Client: Which surface of this Nautiliaceae thioredoxin does the nanobody cover?

The target is MKYILTFILIIFIAGCSKNTKPAENHQNIETNQSQQKKPQKENDIIKITFDNFTLKFKENKLIYPKTKTVILFDNNSSYSKAQELVLKKLNVKYYKTDSAYLEKYFNIQYYPTIIVLDKNKTVKYENFTPYEILKAEGF

The starting nanobody is QVQLVESGGGLVQAGGSLRLSCAASGITVSSYSMAWYRQDPGKQRALVARIYTRGFTFYDDSVKGRFTISRDNAKNTVHLQMNSLKPEDTAVYYCNAQNRYDLNHYWGQGTQVTVSS

The two are predicted to dock like this:
Amino acid sequence: MKYILTFILIIFIAGCSKNTKPAENHQNIETNQSQQKKPQKENDIIKITFDNFTLKFKENKLIYPKTKTVILFDNNSSYSKAQELVLKKLNVKYYKTDSAYLEKYFNIQYYPTIIVLDKNKTVKYENFTPYEILKAEGF
Amino acid sequence: QVQLVESGGGLVQAGGSLRLSCAASGITVSSYSMAWYRQDPGKQRALVARIYTRGFTFYDDSVKGRFTISRDNAKNTVHLQMNSLKPEDTAVYYCNAQNRYDLNHYWGQGTQVTVSS
Repeated sequence: MKYILTFILIIFIAGCSKNTKPAENHQNIETNQSQQKKPQKENDIIKITFDNFTLKFKENKLIYPKTKTVILFDNNSSYSKAQELVLKKLNVKYYKTDSAYLEKYFNIQYYPTIIVLDKNKTVKYENFTPYEILKAEGF
Repeated sequence: QVQLVESGGGLVQAGGSLRLSCAASGITVSSYSMAWYRQDPGKQRALVARIYTRGFTFYDDSVKGRFTISRDNAKNTVHLQMNSLKPEDTAVYYCNAQNRYDLNHYWGQGTQVTVSS
């Protein structure tokens, strides 16, 4: 079984590098591991800022904004530019992003994609969405 | 429970026509955004045409004027009429159903379209 090396990451300390005092380093290494586990990554708020707007995540889950929020995922293609023009014609406040974190979280596979966050719900419009459709949806 | 079944693919000469059909069960096609996607080997599926619940349509620029998506509510089917076919239209074509409140896509099994030069 090759599962023994699952913790090779922890062992990469490269203990061979005697950068001056491995003996004391072992204590520091263990202390480091303990302190890292204690600081509670699960209590951290992850903030993703884009287009002067910030989304917050706790334990890898979106904390929904209090107001309806429209996010445009844009890859500078002609369809993405056309989508932005449609949003401007609708006079919709929106925030543009190409954040890799947000693309992974919302599973963005097509461009453009519009994500609407409203009342603790996520609505996704994949690929170019025409003006008439967005207007009928209350944009 | 939701099932989409494509048919109508095949081999056709350039300049020819094919009509793809997608029979739906477990959903009502008039209540969903229905679409045809294509997939080239090693690539992600790409939107070809979509018909929205209100009947508005969208076509990728590469097929505009040559392809027509339509819906037959009585038979609960969606069609893609493919005219003036070109070798670059060769791909596997998939029927797709989605609505904006259900983030799940529903896919058919795909049907091969091959356009010979």

Consultant: Numbering each chain sequentially, it covers the target's strand T122 to E126, the loop N127 to P130 and a helix bearing E132, I133 and E137, with Y79, Q109 and Y110 alongside. CDR3 meets the strand and E137, CDR2 reaches the loop and helix, and the framework touches Y79, Q109, Y110 and N127. All structures and binding effects here are a model's estimates, and none is measured.

Client: What does the binder mutation L103→N do in CDR3?

Consultant: It is predicted to be tolerated. The leucine only grazes the target's T122 and K124, while asparagine hydrogen-bonds to the T122 backbone. Binder R100 loses contact with target V123, perhaps offsetting that bond. The starting design remains the running best.

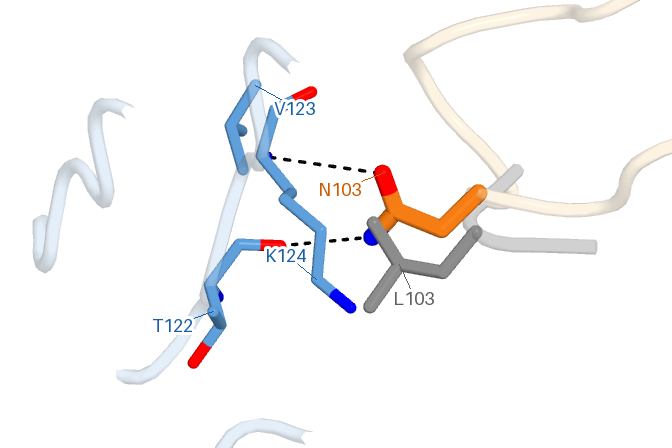
L103→N beside target T122, V123 and K124, with the old side chain gray, the new one orange and target residues blue. Each close-up shows one of several predicted models, with close polar atoms joined by dashes; a bond that most other predictions lack is treated as absent in the text.

Client: And R54→K + F56→W + H105→Y, across CDR2 and CDR3?

Consultant: That is a predicted loss. Lysine gives up the arginine's contact with target A136, and tryptophan keeps target I133 but loses E132. Tyrosine preserves the hydrogen bond to target E126 and also packs against it. The lost helix contacts may matter, but no single mutation can be blamed.

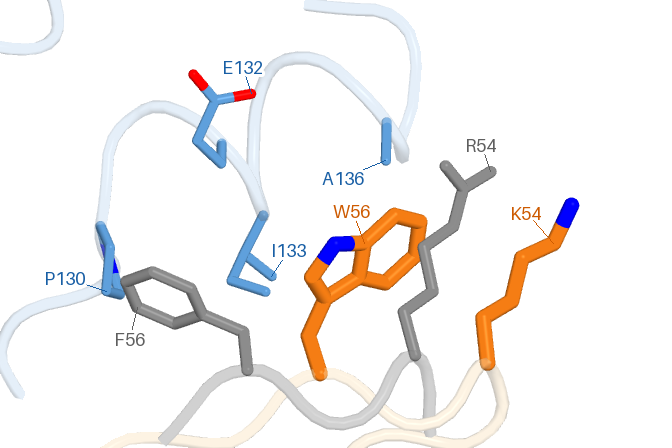
F56→W and R54→K with target P130, E132, I133 and A136.

Client: What about F56→N alone?

Consultant: The variant is predicted to be tolerated, without displacing the running best. Asparagine still lies against target I133 and drops the E132 contact, so an aromatic ring seems dispensable here.

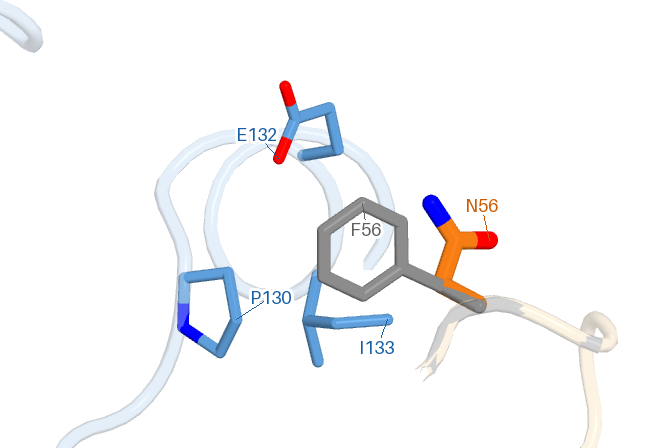
F56→N with target P130, E132 and I133.

Client: How does Y52→M + R100→M + H105→K fare?

Consultant: It is predicted to be severely damaging, and no reliable binding arrangement emerges. The mutations remove a CDR2 ring resting on target P130 and I133, a salt bridge to target E137 and the histidine that bonds to target E126. Their effects cannot be separated.

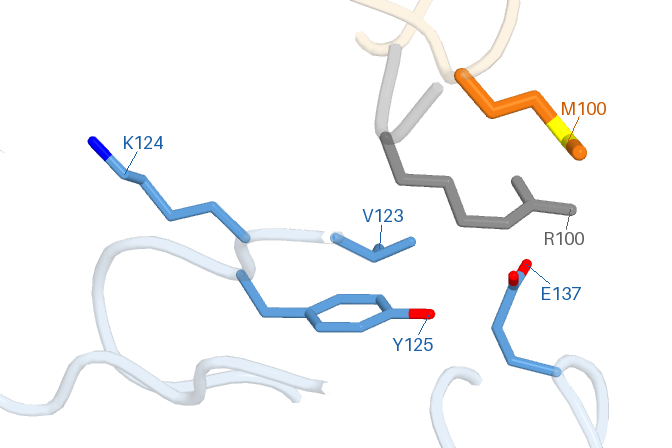
R100→M, laid onto the earlier design's pose, with target V123, K124, Y125 and E137.

Client: What happens with R50→I in CDR2?

Consultant: A loss is predicted. Arginine donates a hydrogen bond to the backbone of target E126, whereas isoleucine is short, has no side-chain donor and makes no lasting contact. Elsewhere, binder H105 gains packing on E126 and binder R100 loses packing on target E137.

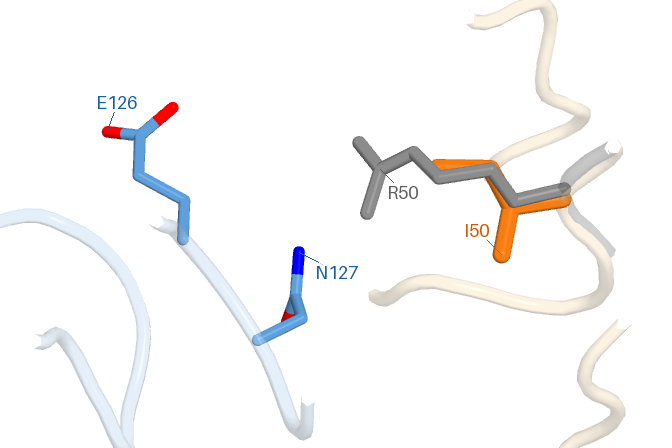
R50→I with target E126 and N127.

Client: And Y52→L?

Consultant: It is predicted to be tolerated, but the nanobody sits differently. Tyrosine rests on target P130 and I133, while leucine merely brushes I133, A136 and E137. That says little about whether leucine suits the original arrangement, and the running best is unchanged.

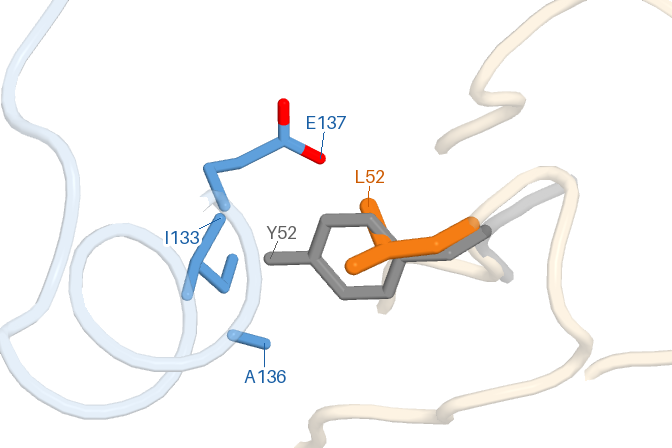
Y52→L, with the old binder laid onto the new pose, beside target I133, A136 and E137.

Client: What does R50→Y do?

Consultant: It brings a large predicted loss, with no trustworthy placement of the binder. Together with the isoleucine result, this suggests that reaching the target's E126 backbone suits a long, flexible donor better than a branched chain or rigid ring.

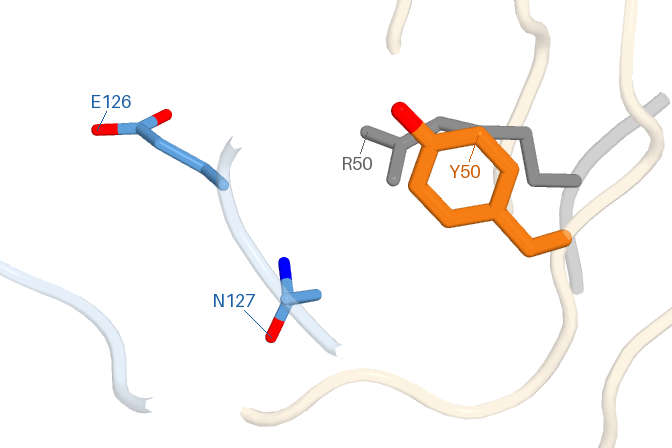
R50→Y with target E126 and N127.

Client: What about R100→S in CDR3?

Consultant: This is predicted to be advantageous and becomes the running best. Arginine lies against target V123, Y125 and E137, forming a salt bridge with the last. Serine keeps the Y125 contact and makes a backbone-to-backbone hydrogen bond with target K124, while binder H105 gains packing on target E126. A small side chain plausibly lets CDR3 settle against the strand, outweighing the salt bridge.

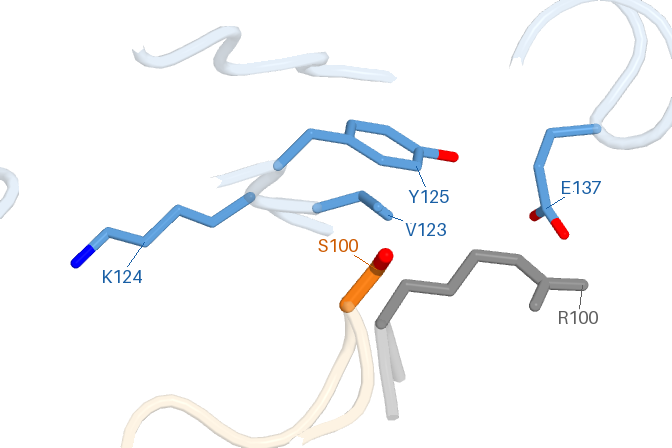
R100→S with target V123, K124, Y125 and E137.

Client: With S100 in place, how does Y52→W do?

Consultant: It is predicted to be damaging. The larger ring keeps target P130 and I133 and adds T129, but CDR3's Q98 loses a hydrogen bond to target E126. Extra contact here may come at a cost elsewhere.

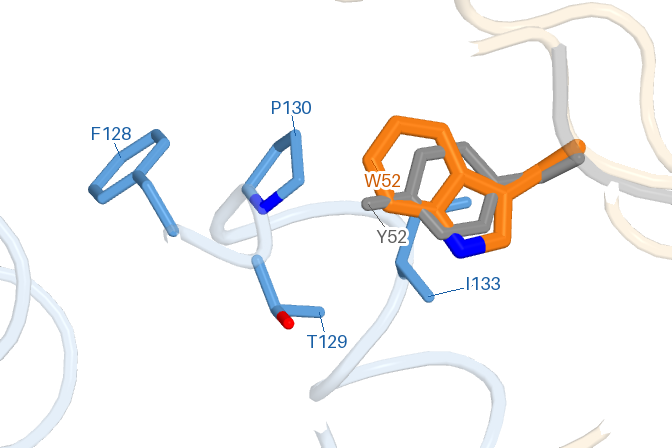
Y52→W with target F128, T129, P130 and I133.

Client: And Y52→V + F56→L + Y59→W, all in CDR2?

Consultant: The predicted loss is large, and the model cannot place the binder with confidence. Both rings over the target's P130, E132 and I133 patch become aliphatic, and a position that just skims target Y79 grows bulkier. Any of these could contribute.

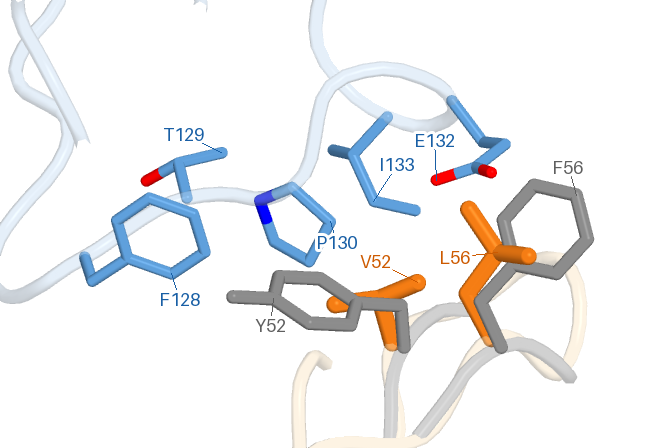
Y52→V and F56→L, laid onto the earlier design's pose, with target F128, T129, P130, E132 and I133.

Client: What about Y52→F?

Consultant: That is predicted to be damaging. Phenylalanine keeps target P130 and I133 and adds T129. The tyrosine hydroxyl has no evident bonding partner on the target, so the contacts leave this result unexplained.

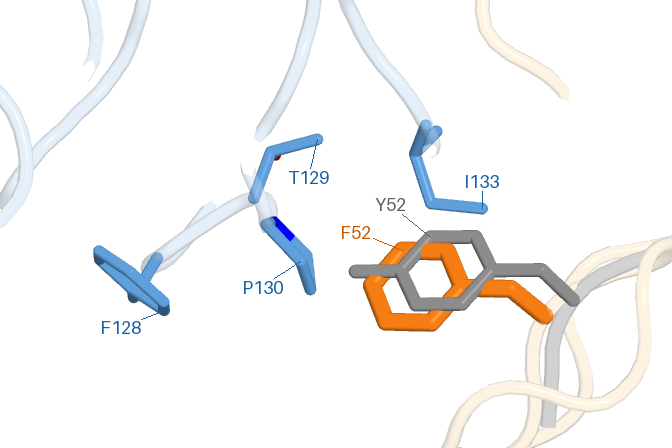
Y52→F with target F128, T129, P130 and I133.

Client: And Y52→G?

Consultant: A heavy loss is predicted, leaving no dependable model of the complex. Glycine offers no side chain to cover target P130 and I133, and it may also loosen CDR2.

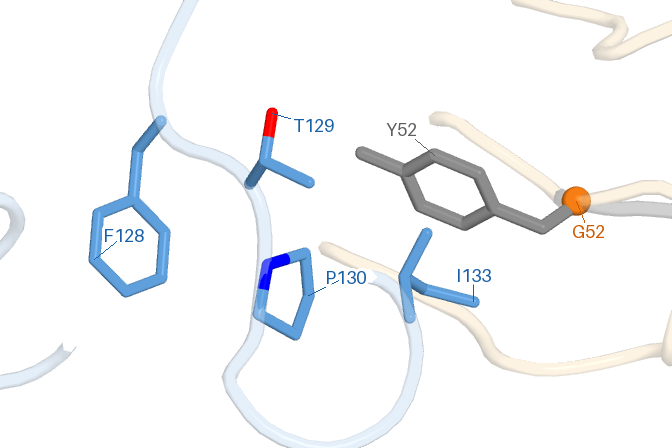
Y52→G, laid onto the earlier design's pose, with target F128, T129, P130 and I133.

Client: How does R54→S fare?

Consultant: It is a predicted gain, and joins S100 in the running best. Arginine leans on target A136, while serine only grazes I133, but binder F56 now also packs against target P130. Removing a long side chain may let the neighboring ring fit more closely.

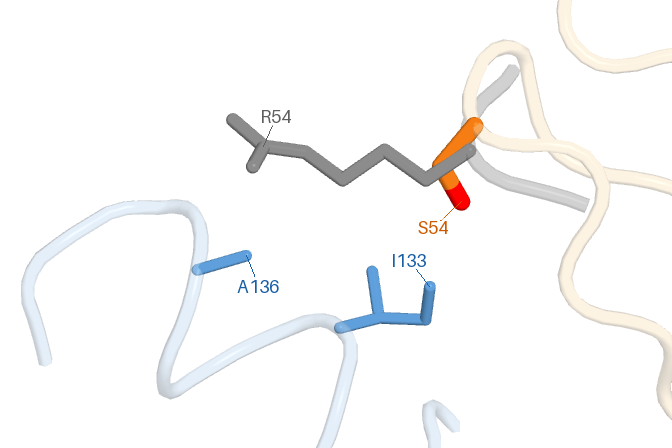
R54→S with target I133 and A136.

Client: What does Y52→W do on this background?

Consultant: Here it is predicted to be tolerated, though it is not carried forward. Tryptophan covers target P130 and I133 just as tyrosine does, without the earlier T129 contact. The same mutation is a predicted loss beside R54, so the smaller neighbor may leave it more room.

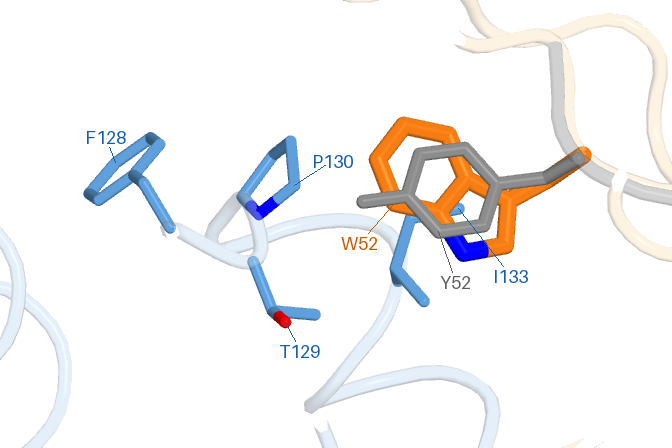
Y52→W with target F128, T129, P130 and I133.

Client: And Y52→W + N104→V + H105→S?

Consultant: The combination is predicted to be advantageous, and all three mutations enter the running best. Tryptophan retains target P130 and I133, position 104 has no steady contact before or after, and serine gives up the histidine's bond and packing with target E126. Binder L103 gains packing on target T122 and V123, while framework Q44 lets go of target Q109 and Y110. Since tryptophan alone changes little, the CDR3 pair may help by reseating L103, but neither mutation is isolated.

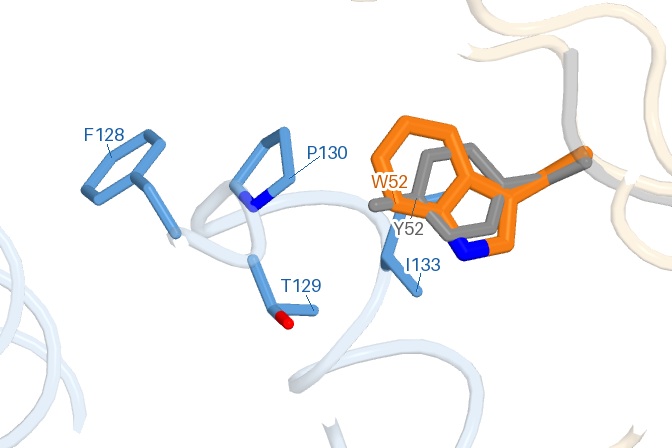
Y52→W with target F128, T129, P130 and I133.

Client: What about W52→V + F58→M + Y101→R?

Consultant: That is predicted to be strongly damaging, with no credible binding arrangement. Three rings go at once: W52 from target P130 and I133, F58 from target Y79 and F128, and Y101 from target V123 and E137, where it also makes a hydrogen bond. The lost packing is a plausible cause, but cannot be apportioned.

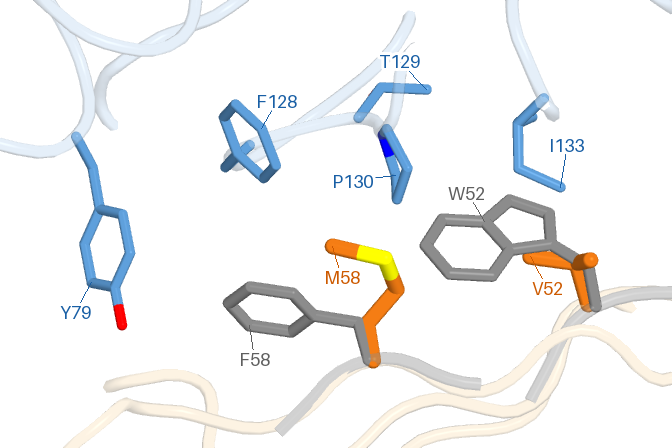
W52→V and F58→M, laid onto the earlier design's pose, with target Y79, F128, T129, P130 and I133.

Client: And F58→H + Y101→D + L103→V?

Consultant: The variant gives a large predicted loss, and its placement is unresolved. Histidine is more polar beside target Y79 and F128, aspartate could repel target E137, and valine has less reach than leucine toward target T122, V123 and K124. Their individual shares are unknown.

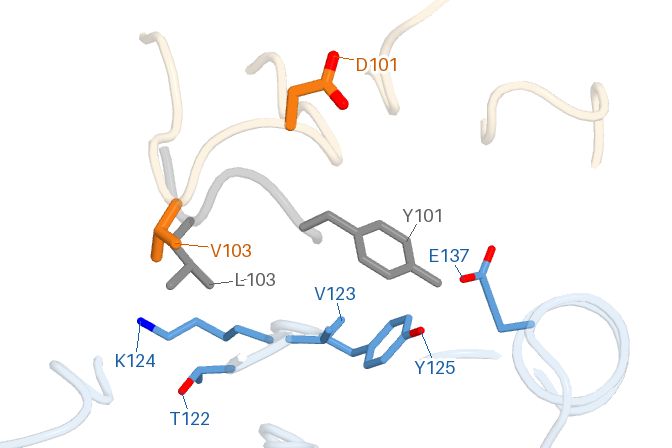
Y101→D and L103→V, laid onto the earlier design's pose, with target T122, V123, K124, Y125 and E137.

Client: Which design is best overall?

Consultant: It carries Y52→W + R54→S + R100→S + N104→V + H105→S. It is predicted to bind far better than the start, with a confidently modelled interface.

Its sequence is QVQLVESGGGLVQAGGSLRLSCAASGITVSSYSMAWYRQDPGKQRALVARIWTSGFTFYDDSVKGRFTISRDNAKNTVHLQMNSLKPEDTAVYYCNAQNSYDLVSYWGQGTQVTVSS

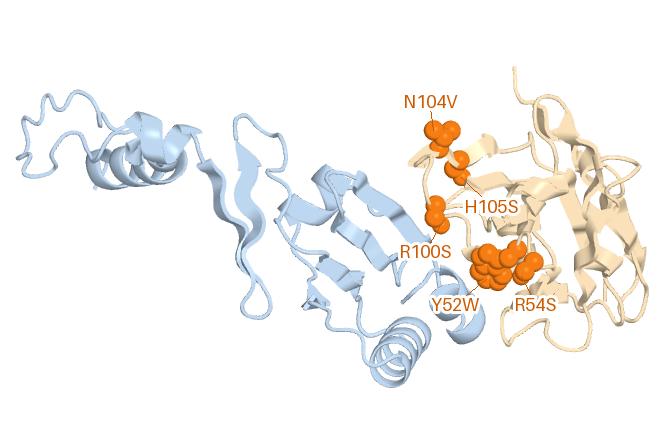
The whole final complex, with the target pale blue, the binder pale orange and side chains that differ from the start as orange spheres.

Client: So what does this target want from a binder?

Consultant: Along the target's strand, the predictions favor a close-fitting CDR3: a small serine at 100 bonding to the K124 backbone, Q98 bonding to E126, L103 against T122 to K124, and Y101 bridging V123 and E137. Over the target's P130 and I133, they favor tyrosine or tryptophan at binder 52, with tryptophan acceptable only once 54 is serine. Binder 56 appears more forgiving.

Binder F58 covers target Y79 and F128, although it and Y101 are changed only in combinations, so their individual importance is uncertain. In the framework, Y37 and L47 meet target N127, Y37 also packs on target Y110, and D60 and D61 bond to target Y79.

The predictions favor keeping R50, even though its backbone bond is not among the final design's main contacts. They argue against isoleucine or tyrosine at 50, glycine or phenylalanine at 52, arginine at 54 or 100, and replacing several interface rings at once.